# Shaping a minibinder against a bacterial DNA repair methyltransferase

A tyrosine on one helix of the target meets three aliphatic side chains and a histidine from the starting binder. The target is a bacterial methylated-DNA--protein-cysteine methyltransferase, and its partner is a 67-residue minibinder.

Target sequence: MTYYAKIGSPIGELLIVSNGISITRICMDNQKYGADIEEDWIERSNLEPISLAREQLNAYFAGHLKKFDLPLTMIGTPFQKRVWAELIKIPFGEIISYGELARRIDNPNASRAVGLANGKNPMAIVVPCHRVIGSNGSLTGYGGGLPNKQYLLEMERTLEQGNVNSASNFEGDLWTWSEQNELPLKNGS

Starting binder: MTIEELKKEVLELIEKADPKDRKIFFLLYMVIINLHEQNKKGETDFDESNFKRHLRGLAEYIKAALQ

Predicted complex (target, then binder):
């Protein structure tokens, strides 16, 4: 039986898919290799694998979670699974090249094949394929589109530099920030 | 909705948030703003359509967090 839920995020609606025991897909709204909901799928946002994924994704976007801990079932070739397993190891706020990823799977000449496997990632965000870029800084090879990849990378960089979990000192003056950036707030003077 | 209306909605939602969350939500808002400014310089693919989409996405995310 296939279960699903949709959640909102700063990168649009995310589709979470489960077999009842594990997460099988996480898809962005406009993903190249995404899934279409079928009529026999059951919407079940409170099912434990799905509810856990929802909680962790919400915490991720809030800057409170940097490493996912979810039951995943990934279907693919042995090569694809090796690539995806190495992607999971890339820490929040870090990036590597396709060449470095190829080296990590002991196949240093496979950068193009690694890029294809990266683009076919079944688990957006949780398997962090957005953290891999071209050696020249290019953002190619992302199935969720370049704007989403750009957002995720900039968000992670910004939150990592800020260390918002322990040292944030913004508490006093959102109003002053708004005025300095020419942004309206309620009851501005 | 216009861009200015979307920005206003997001900022109003941030103001309603728990004080400890406002800074993070404002940083997320600034990520969207900065990517759009970089697009004007040709440095990103973050055009007006993507700018509005991400502002709406952030607004919906914050609304859900307020519940």
């Amino acid at each position: 039986m296939t279960y699903y839920a949709k959640i909102g995020s700063p990168i649009g609606e995310l589709l979470i898919v489960s077999n009842g025991i594990s997460i099988t897909r996480i898809c962005m709204d406009n993903q190249k290799y995404g899934a279409d909901i079928e009529e026999d799928w059951i919407e079940r946002s409170n099912l434990e694998p799905i509810s856990l994924a929802r909680e962790q994704l919400n915490a991720y976007f809030a800057g409170h979670l940097k490493k996912f801990d979810l039951p995943l079932t990934m279907i693919g070739t042995p090569f694809q699974k090796r690539v995806w397993a190495e992607l999971i190891k890339i820490p929040f706020g870090e990036i590597i090249s396709y060449g470095e990823l190829a080296r990590r799977i002991d196949n240093p000449n496979a950068s193009r094949a690694v890029g294809l496997a990266n683009g076919k990632n079944p688990m957006a965000i949780v398997v962090p394929c957005h953290r891999v870029i071209g050696s020249n800084g290019s953002l190619t090879g992302y199935g969720g589109g370049l704007p989403n990849k750009q957002y995720l990378l900039e968000m992670e960089r910004t939150l990592e530099q800020g260390n918002v979990n322990s040292a944030s000192n913004f508490e006093g003056d959102l109003w002053t920030w708004s005025e300095q950036n020419e942004l309206p707030l309620k009851n501005g003077s | 909705m216009t861009i200015e209306e979307l920005k206003k909605e997001v900022l109003e939602l941030i103001e309603k948030a728990d004080p400890k969350d406002r800074k993070i939500f404002f940083l997320l808002y600034m990520v969207i703003i900065n990517l759009h400014e970089q697009n004007k310089k040709g440095e990103t693919d973050f055009d007006e359509s993507n700018f509005k989409r991400h502002l709406r996405g952030l607004a919906e995310y914050i609304k859900a967090a307020l519940q």

That tyrosine is target Tyr151. All structures and outcomes here are computed predictions about the interface, not measurements. Each variant is compared with the parent, the best design so far.

## Lys23 to Leu

Q: What happens when binder Lys23, on helix 2, becomes leucine?

A: Predicted binding is greatly reduced. The lysine rests against target Phe170 and Glu171, where its length and charge may help. The variant cannot be placed reliably, so the cause is uncertain.

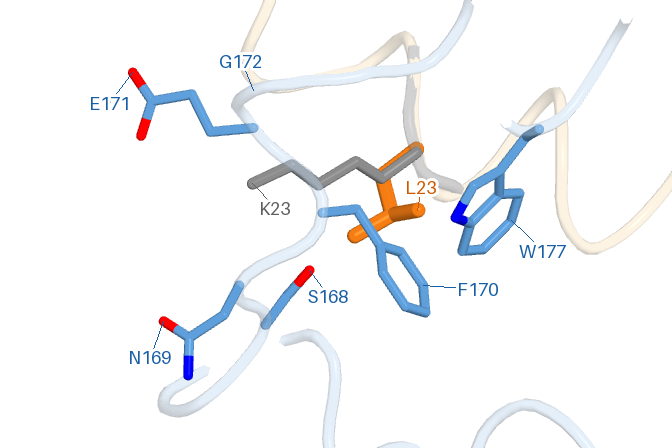
Lys23 to Leu, overlaid on the parent's pose near target Phe170 and Glu171, with the old side chain gray, the new one orange and target residues blue. Throughout, dashed lines are the polar contacts of just the one model drawn; the text follows the consensus of the predictions, so the two can differ.

## Tyr61 to Asn

Q: How does changing binder Tyr61 to Asn, on helix 3, fare?

A: It scores below the parent. The tyrosine contacts target Ser9, Pro10, Asn58 and Phe61 and hydrogen-bonds to the backbones of Asn58 and Ala62. Asparagine probably cannot span that surface, though the variant yields no dependable pose.

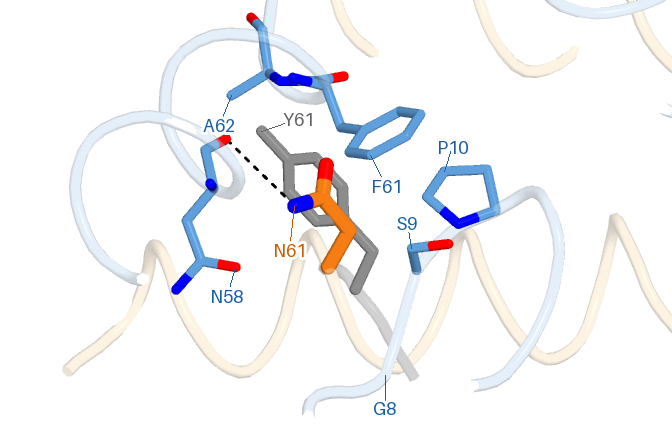
Tyr61 to Asn near target Pro10, Asn58 and Phe61.

## Leu27 to Ala and Tyr29 to Phe

Q: Suppose binder helix 2 takes both Leu27 to Ala and Tyr29 to Phe?

A: Predicted binding is essentially unchanged, and the parent stays. Position 27 trades target Trp177 for Val164, while position 29 leaves target Leu183 for Trp177. These exchanges may cancel out.

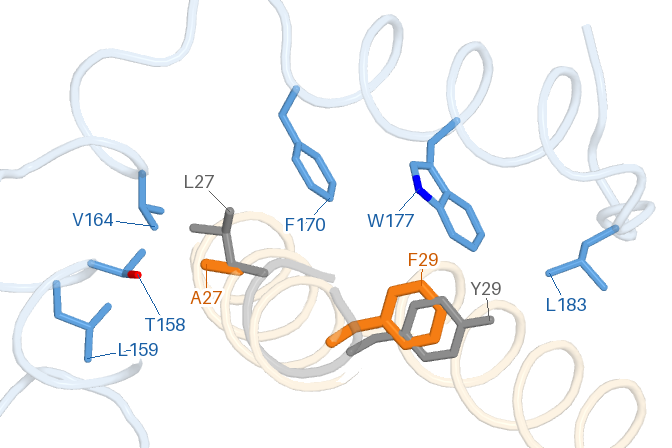
Leu27 to Ala and Tyr29 to Phe near target Val164, Trp177 and Leu183.

## Leu58 to Ala

Q: What follows from trimming binder Leu58 to Ala on helix 3?

A: The calculation disfavors it. Either side chain only grazes target Ser9 and Pro10, but contacts with target Leu183 and Pro184 are lost elsewhere, suggesting an indirect effect.

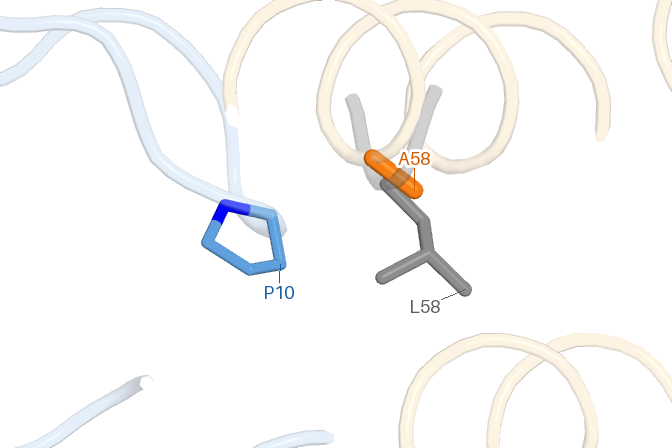
Leu58 to Ala near target Pro10.

## Leu28 to Gln

Q: What if binder Leu28, on helix 2, becomes a polar glutamine?

A: Predicted binding is improved, and this variant becomes the parent. Leucine lies against target Met155. Glutamine instead meets target Pro10 and hydrogen-bonds to the backbone of target Phe61, while its own backbone bonds to Tyr151. The amide plausibly satisfies a polar group that leucine cannot.

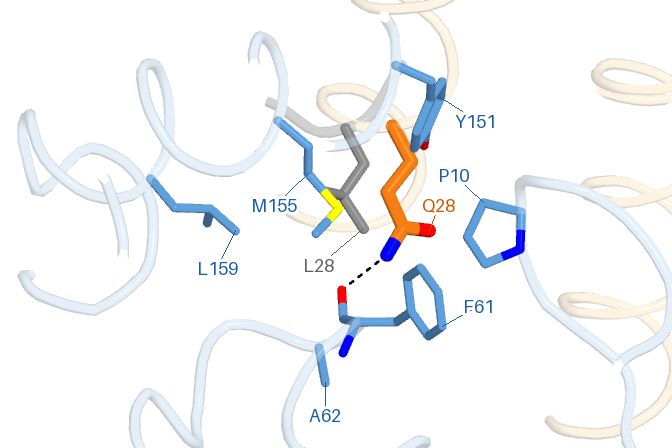
Leu28 to Gln among target Pro10, Phe61, Tyr151 and Met155.

## Gln28 to Met and Tyr61 to His

Q: How does the binder respond to Gln28 to Met together with Tyr61 to His?

A: It scores far below the parent, with no trustworthy pose. Methionine lacks glutamine's amide, and histidine is smaller than the tyrosine now covering target Gly8, Ser9 and Pro10. Either change could be responsible.

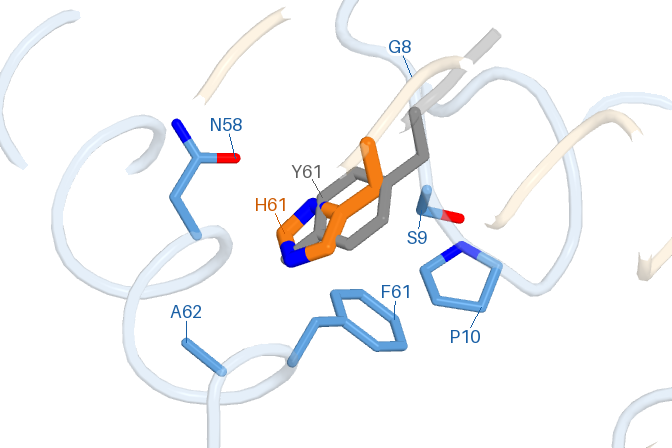
Tyr61 to His near target Gly8, Ser9 and Pro10.

## Gln28 to Ala

Q: And binder Gln28 to Ala by itself?

A: This variant is predicted to bind much more weakly. Alanine touches target Pro10 and Tyr151, but both hydrogen bonds disappear and the binder shifts. With leucine also inferior, the polar attachment appears to matter.

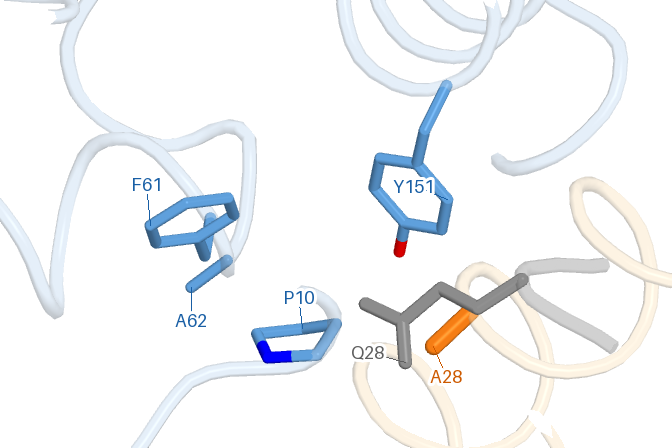
Gln28 to Ala near target Pro10, Phe61 and Tyr151.

## Lys23 to Trp and Phe46 to Trp

Q: What about binder Lys23 to Trp plus Phe46 to Trp, in the loop after helix 2?

A: The pair strongly underperforms in silico. Position 23 moves from target Phe170 to Leu159. Position 46 keeps target Pro147, loses Leu146 and hydrogen-bonds to Gln150. Binder His54 also loses its packing against target Tyr151. Added bulk may disturb the fit, but neither change is isolated.

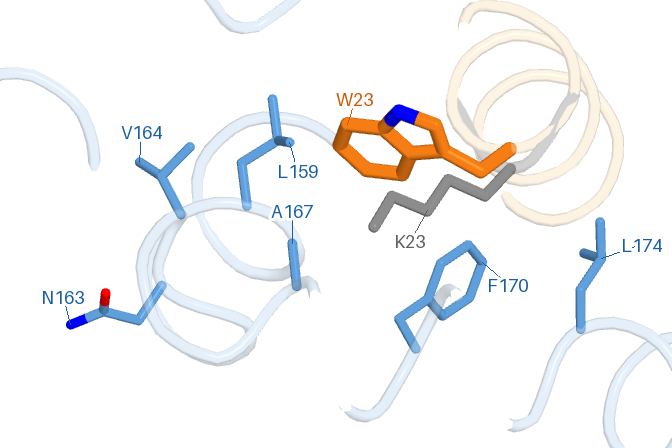
Lys23 to Trp near target Leu159 and Phe170.

## Arg53 to His and Tyr61 to Asn

Q: Where do Arg53 to His and Tyr61 to Asn, both on helix 3, leave the binder?

A: Predicted binding drops sharply, and no reliable placement emerges. The arginine forms a salt bridge with target Asp29 and hydrogen-bonds to Asn148 and the Ile11 backbone. Histidine may fall short of these, but Tyr61 to Asn is already disfavored alone in the starting design.

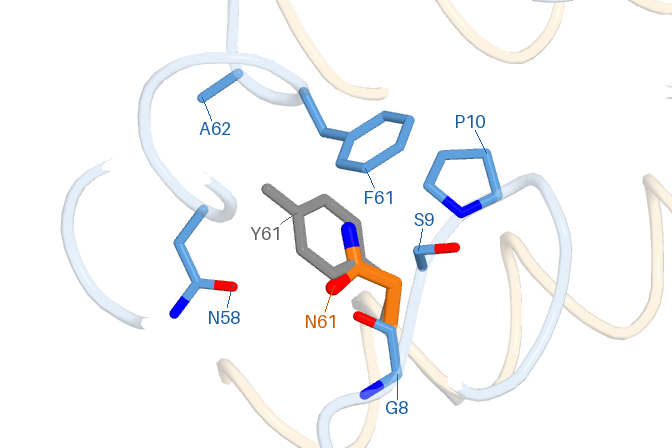
Tyr61 to Asn beside target Gly8, Ser9 and Pro10.

## Gly57 to Asn

Q: What does adding a side chain to binder helix 3, with Gly57 to Asn, do?

A: The change is favored by the calculation and carried forward. Glycine hardly reaches the target, whereas asparagine contacts target Ile11 and Gly12 and hydrogen-bonds to the Ile11 backbone. This apparently outweighs losses elsewhere, including the bond from binder Arg53 to target Asn148.

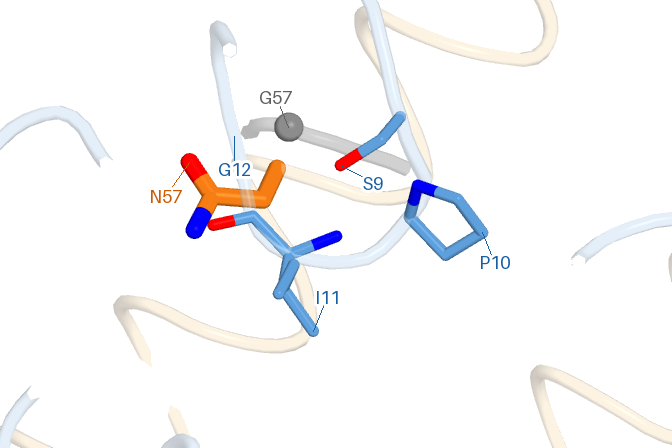
Gly57 to Asn beside target Ile11 and Gly12.

## Glu12 to Lys and Leu35 to Phe

Q: How does the binder fare with Glu12 to Lys on helix 1 and Leu35 to Phe on helix 2?

A: It scores far below the parent. Position 12 has no consistent target contact in either form. Position 35 keeps target Gln150 and Glu154 but loses Tyr151. The ring may fit poorly, although the charge reversal could also contribute.

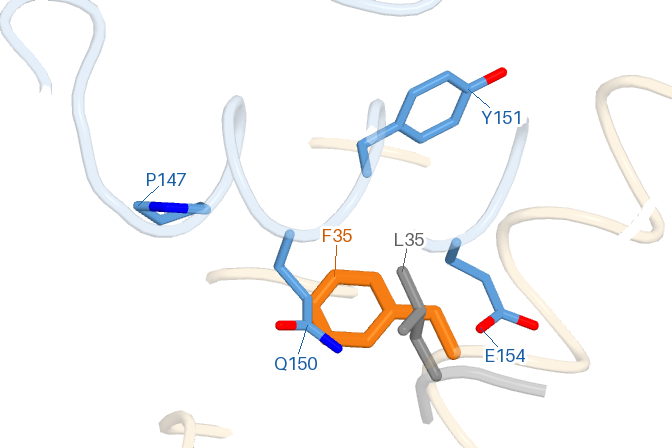
Leu35 to Phe near target Gln150, Tyr151 and Glu154.

## Leu35 to Gln and Leu58 to Phe

Q: What if binder Leu35 to Gln accompanies Leu58 to Phe?

A: Predicted binding is greatly reduced. Gln35 hydrogen-bonds to target Gln150 and the Pro147 backbone but gives up Tyr151 and Glu154. Phe58 presses on target Pro10, which leucine only skims, and the binder moves. The new bonds seemingly fail to repay the lost packing, though the two changes cannot be separated.

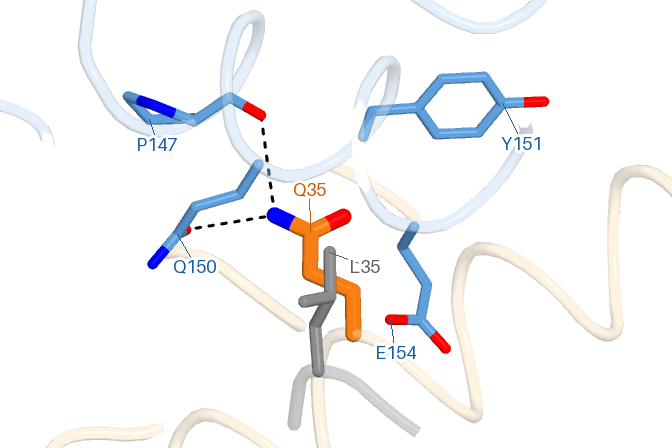
Leu35 to Gln near target Pro147, Gln150 and Tyr151.

## Met30 to Lys and His54 to Phe

Q: What comes of binder Met30 to Lys on helix 2 with His54 to Phe on helix 3?

A: This variant outperforms the parent in silico and replaces it. Position 30 stays against target Trp177. Position 54 keeps target Pro147 and Tyr151 but loses its hydrogen bond to the Pro147 backbone. The pose adjusts, and binder Asn34 meets target Glu154. A nonpolar ring may suit the proline and tyrosine, but credit belongs to the pair.

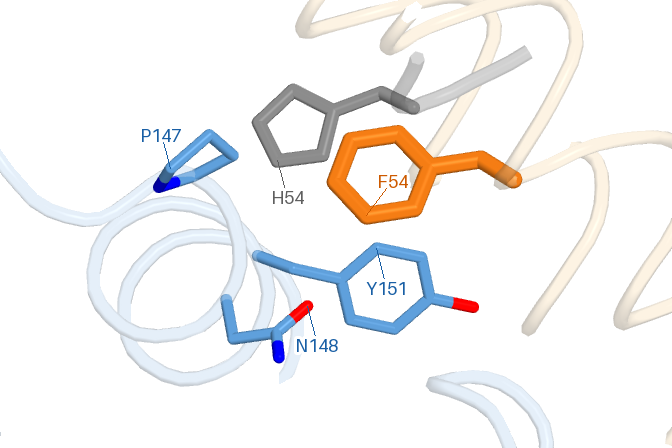
His54 to Phe near target Pro147, Asn148 and Tyr151.

## Tyr61 to Phe

Q: Binder Tyr61 to Phe removes a hydroxyl. What is the effect?

A: The variant is predicted to bind far more weakly. The ring keeps target Pro10 but leaves Gly8 and Ser9 for the target's own Phe61. The binder shifts, and its Asn57 loses packing against target Ile11 and Gly12. The hydroxyl may help position helix 3.

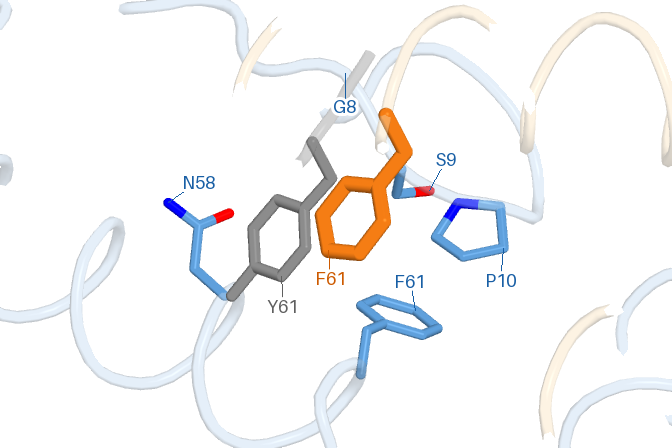
Tyr61 to Phe near target Gly8, Ser9, Pro10 and Phe61.

## Phe46 to Asn

Q: How does Phe46 to Asn in the binder's loop compare?

A: It scores below the parent. The ring sits against target Pro147 and Gln150, while asparagine finds no lasting partner and the pose changes. The smaller, polar side chain probably cannot cover this patch.

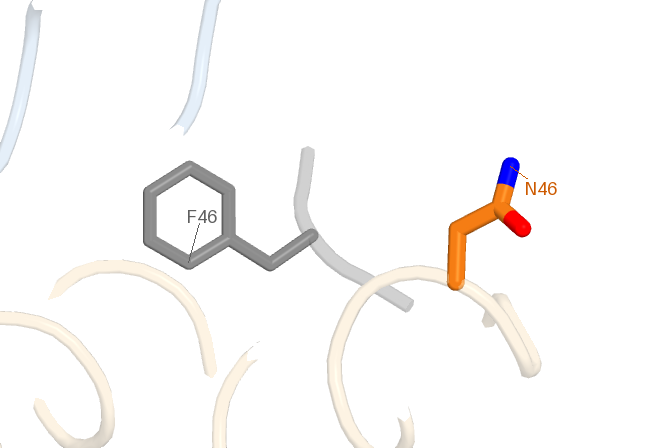
Phe46 to Asn, with the parent overlaid on the variant's pose.

## What this target wants

The best design carries Leu28 to Gln, Met30 to Lys, His54 to Phe and Gly57 to Asn. It scores far above the start, with a confidently predicted interface.

Final binder: MTIEELKKEVLELIEKADPKDRKIFFLQYKVIINLHEQNKKGETDFDESNFKRFLRNLAEYIKAALQ

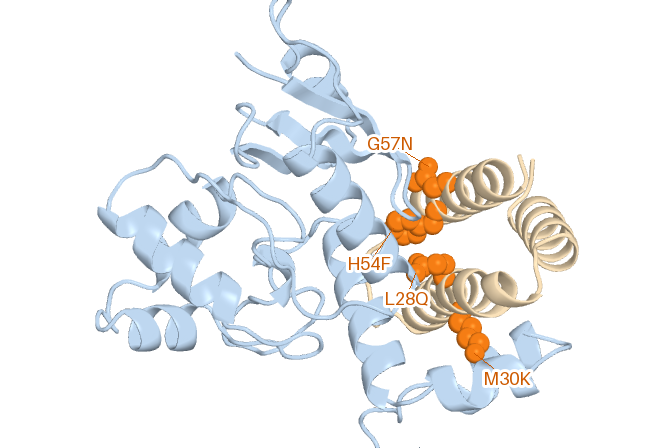
The final complex, with the target pale blue, the binder pale orange and side chains that differ from the start as orange spheres.

The predictions favor nonpolar cover around target Pro147 and Tyr151, supplied by aliphatic binder Val31, Ile32 and Leu35 and aromatic Phe46 and Phe54. Phe54 is supported only together with Lys30, which lies against target Trp177. Binder Asn34 and Gln38 add hydrogen bonds to target Glu154.

Near accessible target backbone, the calculation prefers amides: binder Gln28 by target Phe61, and binder Asn57 by target Ile11 and Gly12. Over target Gly8 to Pro10, it favors tyrosine at binder position 61, where even phenylalanine is strongly disfavored.

The predictions argue against shrinking binder Gln28, Phe46 or Leu58, and against leucine at position 23, at least in the starting design. Replacing binder Leu35 or Arg53 also looks unfavorable, though that evidence comes only from paired changes.